Q: An exposed tryptophan can offer a binder a broad surface to lean on, and this site has one in a loop. Which proteins are involved?

A: The target is 2-C-methyl-D-erythritol 4-phosphate cytidylyltransferase, and the binder is a 71-residue minibinder. All structures and outcomes here are computed, so experiments might disagree.

Target: MIKPSAGNRPFAFLITAAGSGTRMGGGMKKEFRNLNGRPILAETLGNFIKTGLFSYGVITCIPGSEDEVRERLTASAVKLDSLSSPLLFCSGGNERQDSVLFGLNFLSDNCPELLDEGIVLIHDGARPWASTRLIDQVAQGALKHAACAPVSPSVDAMKEISTDGIITGHLSRRKTVSVQTPQGFAFNEILAAHKRAAADGRHYIDDTEIFSRYEGDVYTVPGSAANKKITYPEDLEI

Starting binder: MSLEMSGFMADEELAEKFVEAFLKADEADRAELDQLQVEVVQAEKEADDGGDEENVKAARERLEAKIRELQ

The predicted pose of the binder on its target:
Amino acid sequence: MIKPSAGNRPFAFLITAAGSGTRMGGGMKKEFRNLNGRPILAETLGNFIKTGLFSYGVITCIPGSEDEVRERLTASAVKLDSLSSPLLFCSGGNERQDSVLFGLNFLSDNCPELLDEGIVLIHDGARPWASTRLIDQVAQGALKHAACAPVSPSVDAMKEISTDGIITGHLSRRKTVSVQTPQGFAFNEILAAHKRAAADGRHYIDDTEIFSRYEGDVYTVPGSAANKKITYPEDLEI
Amino acid sequence: MSLEMSGFMADEELAEKFVEAFLKADEADRAELDQLQVEVVQAEKEADDGGDEENVKAARERLEAKIRELQ
């Protein structure tokens, strides 16, 4: 009998590109604007591929744009040879949370190997500067702890505020961090947590909050000062 | 305006140099630069918790040396 090694656990990525700006009035997706001569999304995807960790992947897209996204990525010459199956493209939803759930379901339906102790890293398509160090450390953290996210120190003091604009609480810098993506999770657990989150009518800030509510603790690794999210055109003028 | 601002290192000038070097670097150098900046942040955190300030100086020097190498 041949038992699988720890290095044979299936890894997938889920990259969101389904309209982080949809609620803000739509328009051309920022992930298709060029960076270094190819789309931002292609740079983001390339970082994951270069790790060699992933056998499966899905990109969540604005509904109806899946073929265009596939064509643009194919033209960008990102080599997908490390994947065990073709890169998947699925429709996103109205909110990031919906898009992640749809991507997780799509992976579950199309990549059943993930149901056998799989790991998924969930990442913003607008973060093209996630290094292979960062992706690897999140992946290893998720393998070890079931949930892992990169964090950074807060720059400014953080406060709680009322709707009337009164400071109601003071947060310790030692206990307060900012969070980035990619965020890594045991596949079955994050999928189950997302299904429960969709049913409870609440809005969650990110996948770490959903995991914490329904499954368990989220561990952390150091983030990166370079791992910025592109939100406005001027973020490309670095 | 960016919704995410980086403020990882106490030395803002070094942080700016790191980001500039990172954005110009190839992937192997990016991974190394990123690891070196993590070492600075970790050393600074440990020093804030009563650790050795010389570790901060050493980590900064390693990052600065790599940045200079890539110029």

Q: In the binder's first helix, F22 rests against that tryptophan, W129, and the target's S131 and A226. What does F22D do?

A: It ranks far lower, and no reliable binding pose emerges. A small, charged side chain probably cannot replace a ring on this largely nonpolar patch.

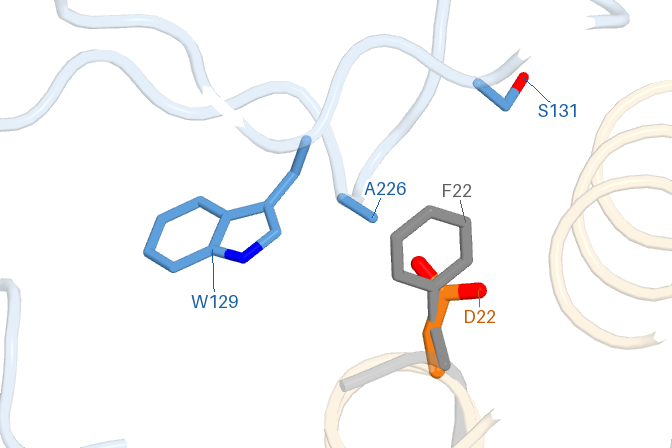
F22D overlaid on the earlier pose near W129, S131 and A226, with the old side chain gray, the new one orange and target residues blue. In every panel, a dashed line is a polar contact in that particular model; the discussion ignores those that don't recur across predictions.

Q: What about E27S, in the second helix?

A: Predicted affinity is much lower, with the pose uncertain. E27 forms a salt bridge with target K50, and serine has neither its charge nor its reach.

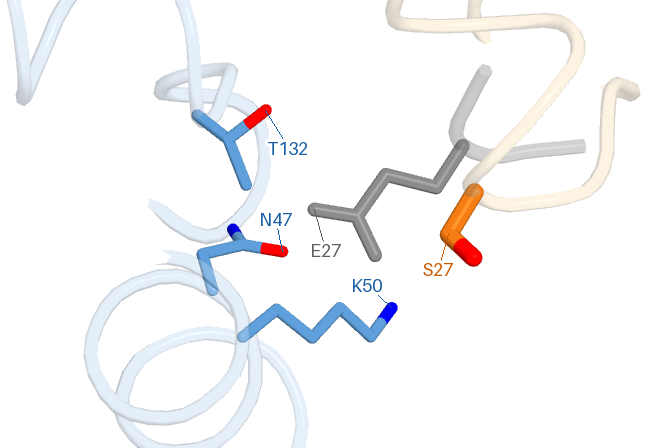
E27S with target N47, K50 and T132.

Q: And E4A/F8A/E27T?

A: This ranks far worse and has no dependable pose. Besides losing the salt bridge, it removes the binder loop's F8 ring from target S152, P153 and G223 to A225. E4 has no steady contact, but the mutations' effects cannot be separated.

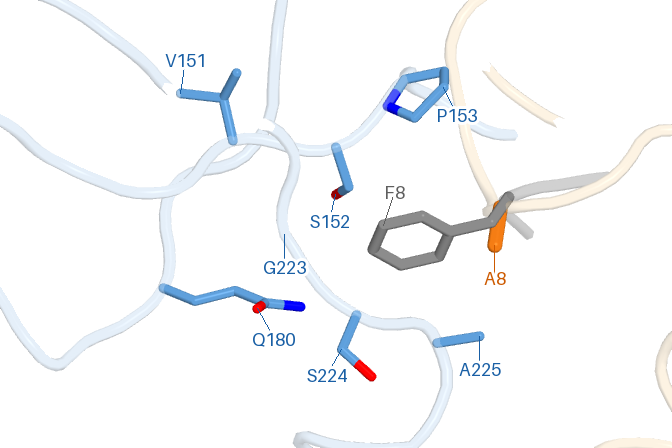
F8A overlaid on the earlier pose near target P153, G223 and A225.

Q: How does E4R/F22L/E27Q fare?

A: By the model, it is much less likely to bind, and its placement is unresolved. Leucine stays nonpolar but loses the ring, while glutamine keeps glutamate's length without its charge. Either could matter, as could the charge reversal at position 4.

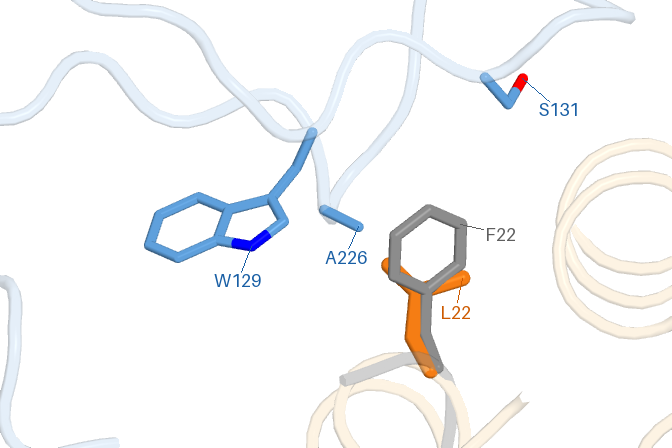
F22L overlaid on the earlier pose near target W129, S131 and A226.

Q: What happens with M5L/F22L/L23F?

A: It ranks far lower, without a trustworthy pose. M5 has no steady contact, while L23 lies against target W129 and I238. Moving the ring along by one position may fit this patch poorly.

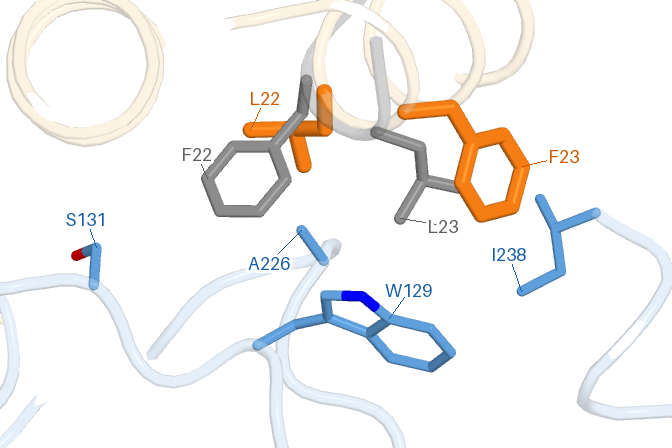
F22L and L23F overlaid on the earlier pose near target W129 and I238.

Q: And G7L/F8Y, in the binder's loop?

A: Predicted affinity falls sharply, and the pose is in doubt. G7 only grazes target V155. Leucine may restrict the loop, or tyrosine's hydroxyl may not fit where F8 sits.

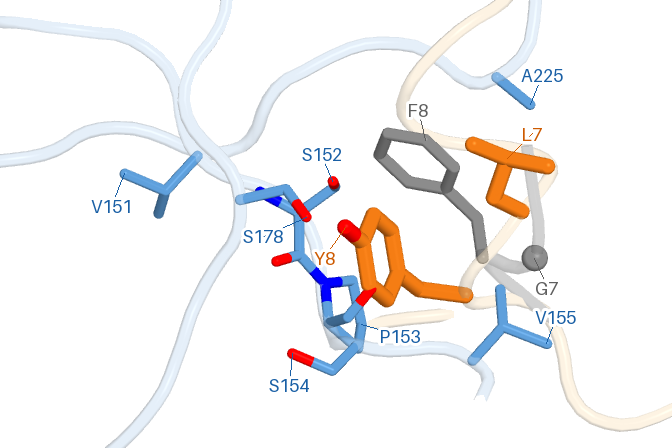
G7L and F8Y overlaid on the earlier pose near target P153, V155 and A225.

Q: What does E27W do?

A: It ranks much worse, with no settled pose. Tryptophan cannot form the salt bridge to target K50. Since small and large replacements both lose, glutamate's charge or hydrogen bonding probably matters.

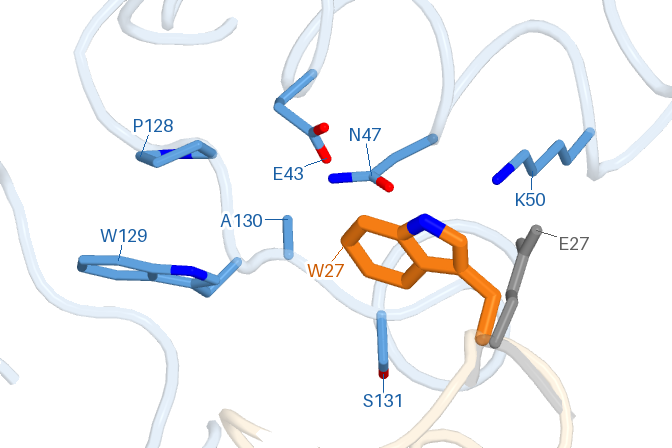
E27W overlaid on the earlier pose near target K50 and W129.

Q: And E4Q alone?

A: It ranks lower, and its pose is unreliable. E4 has no steady partner on the target, so the contacts do not explain this.

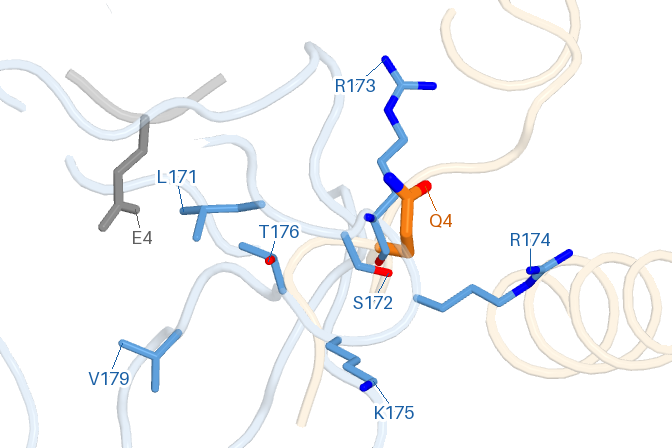
E4Q overlaid on the earlier pose near target R173, R174 and K175.

Q: What about M1F/F8M/Q35L?

A: The model finds it less likely to bind and cannot place it firmly. M1 only brushes target E234, F8 loses its ring, and Q35, which lies against target R133, turns nonpolar. No single cause stands out.

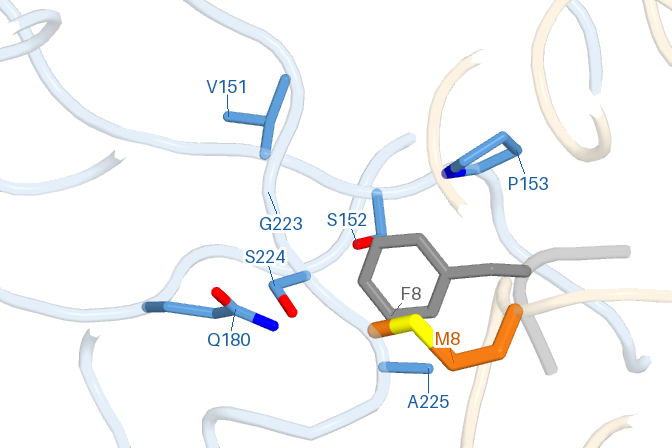
F8M with target P153, G223 and A225.

Q: How about E20K/A31Y?

A: It ranks far higher and becomes the running best. In the second helix, A31 only grazes target T132 and R133, whereas Y31 packs against both. Position 20 has no steady contact either way, and L23 loses touch with target I238. The tyrosine's added surface is a plausible cause, though the charge reversal may contribute.

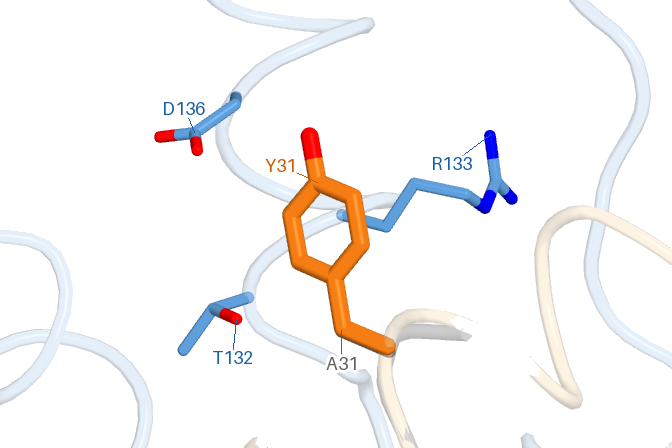
A31Y with target T132, R133 and D136.

Q: On that background, what does D34R/Q37F do?

A: Predicted affinity is far lower, with no clear pose. D34 hydrogen-bonds to target S131 and S224 and forms a salt bridge with R133, which an arginine would probably repel. Phenylalanine also cannot make Q37's hydrogen bond to the target's G223 backbone.

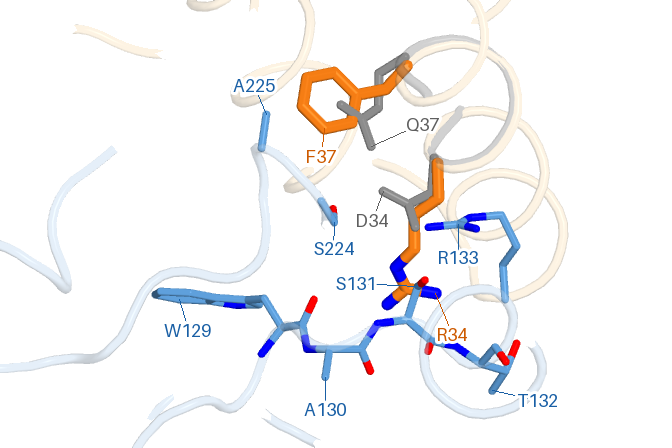
D34R and Q37F overlaid on the earlier pose near target S131, R133 and S224.

Q: And F18D, in the first helix?

A: It ranks far worse, leaving the pose undetermined. F18 covers target A225 and A226, whose methyl groups offer a charged aspartate nothing to pair with.

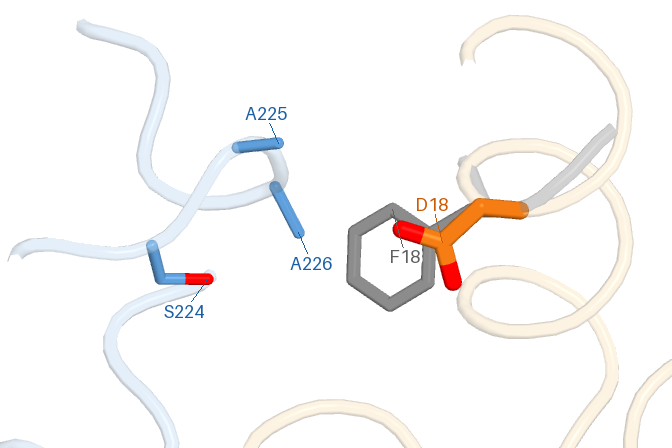
F18D overlaid on the earlier pose near target A225 and A226.

Q: What comes of F8I/L23R/Q37Y?

A: This ranks better and is the new running best, with a shifted pose. R23 keeps leucine's contact with target W129, reaches I238 and hydrogen-bonds to the D235 backbone, despite nearing the positive K228. Y37 trades the bond to target G223 for packing on S224 and A225. I8 leaves F8's patch and just brushes target R173, so that ring is dispensable in this combination. No mutation can be credited alone.

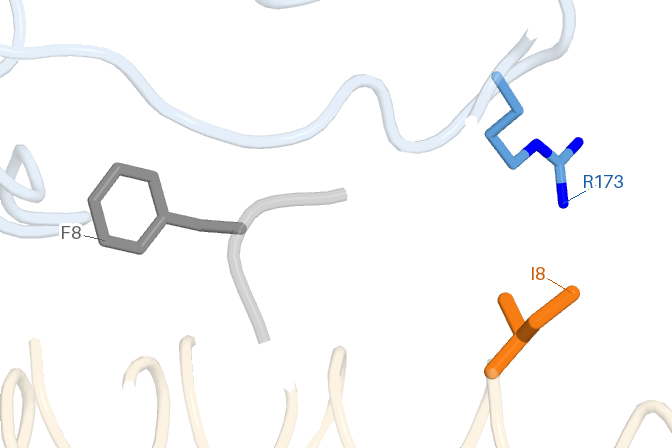
F8I near target R173, with the old binder laid onto the new pose.

Q: And F18L/Y31S/D49N?

A: It ranks much lower than the running best. L18 only skims target A225, where F18 also covers A226. S31 swaps packing on target R133 for hydrogen bonds to T132 and the R133 backbone, and N49 loses D49's salt bridge to target R174. Binder E27 gains a hydrogen bond, but V19 and V38 lose contacts. The new bonds apparently cannot offset the lost packing and charge pairing.

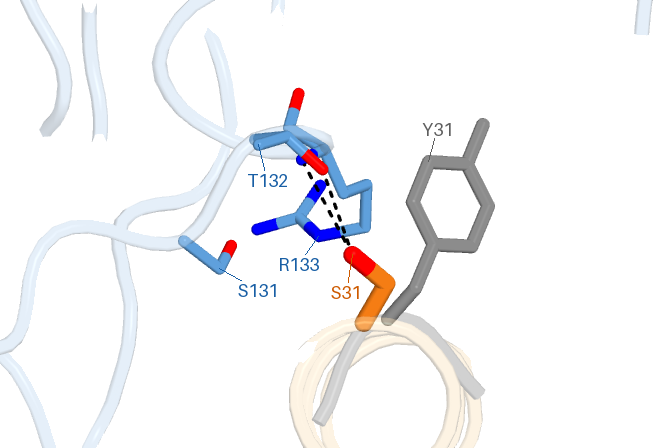
Y31S with target S131, T132 and R133.

Q: What does F22V do?

A: By the model, binding is far less likely, and no firm pose appears. Valine is nonpolar but probably too short to span target W129, S131 and A226. Every variant replacing F22 ranks far lower, suggesting that the ring matters.

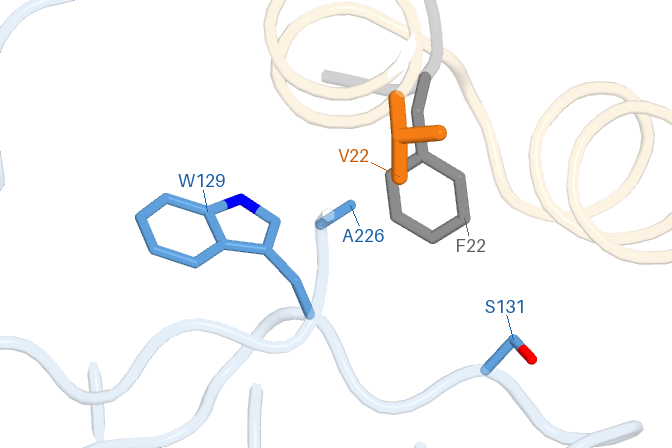
F22V with target W129, S131 and A226.

Q: How does E12F/R23I/R30T do?

A: It ranks far worse, with an uncertain pose. Isoleucine cannot make R23's hydrogen bond to target D235, while E12 and R30 only graze target V155 and W129, respectively. Leucine serves at position 23 in earlier designs, so the lost bond may not be the whole explanation.

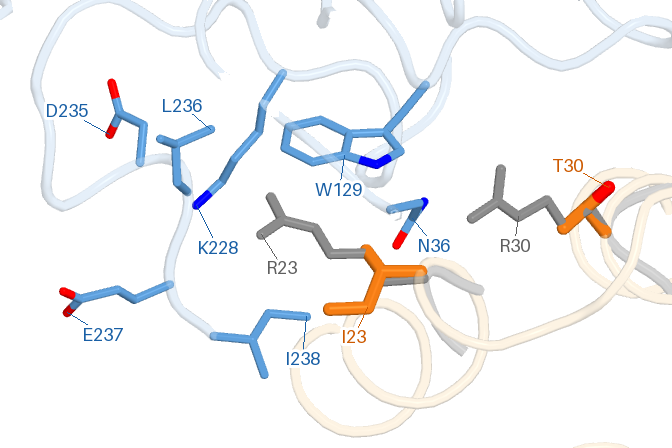
R23I and R30T overlaid on the earlier pose near target W129, D235 and I238.

Q: And A15L, in the first helix?

A: Predicted affinity is higher, so it becomes the running best. Like alanine, leucine makes only glancing contact with target A225. Binder E27 gains a hydrogen bond to the target's T132 backbone and stops packing on K50, while V19 leaves A225. A small repositioning may help, but position 15's own contacts do not explain the gain.

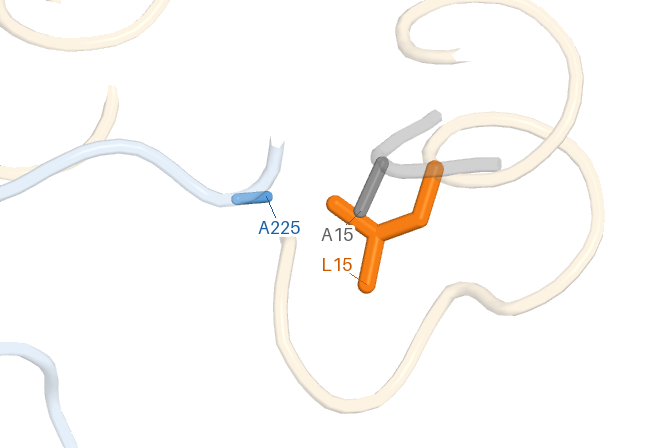
A15L with target A225.

Q: Which design is best overall?

A: That last variant, carrying F8I/A15L/E20K/L23R/A31Y/Q37Y. It ranks far above the start, and its interface is predicted with confidence.

Final binder: MSLEMSGIMADEELLEKFVKAFRKADEADRYELDQLYVEVVQAEKEADDGGDEENVKAARERLEAKIRELQ

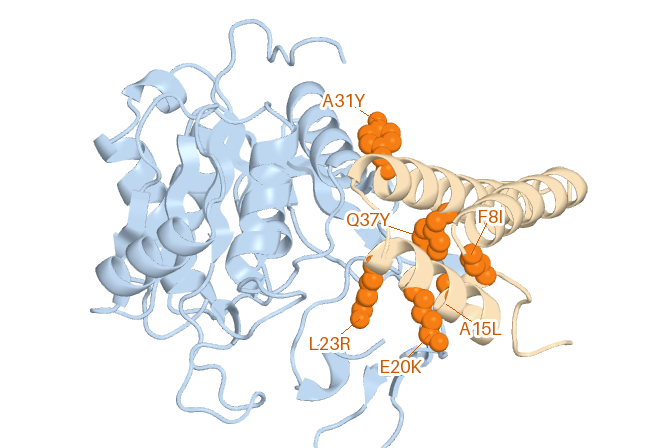
The final complex, with the target pale blue, the binder pale orange and side chains that differ from the start as orange spheres.

Q: What does this target want from a binder?

A: The predictions favor phenylalanine at binder positions 18 and 22, covering target A225, A226, W129 and S131. They also favor acidic side chains at 27 and 34. E27 pairs with target K50 at first and hydrogen-bonds to T132 in the final design, while D34 links target S131, S224 and R133.

Around this core, the higher-ranking designs place Y31 against target T132 and R133, Y37 against S224 and A225, and R23 along W129 and I238, though each arrives with other mutations. Leucine is favored over alanine at 15. The predictions argue against shrinking or charging the rings at 18 and 22, replacing E27 and, less certainly, putting a positive charge at 34.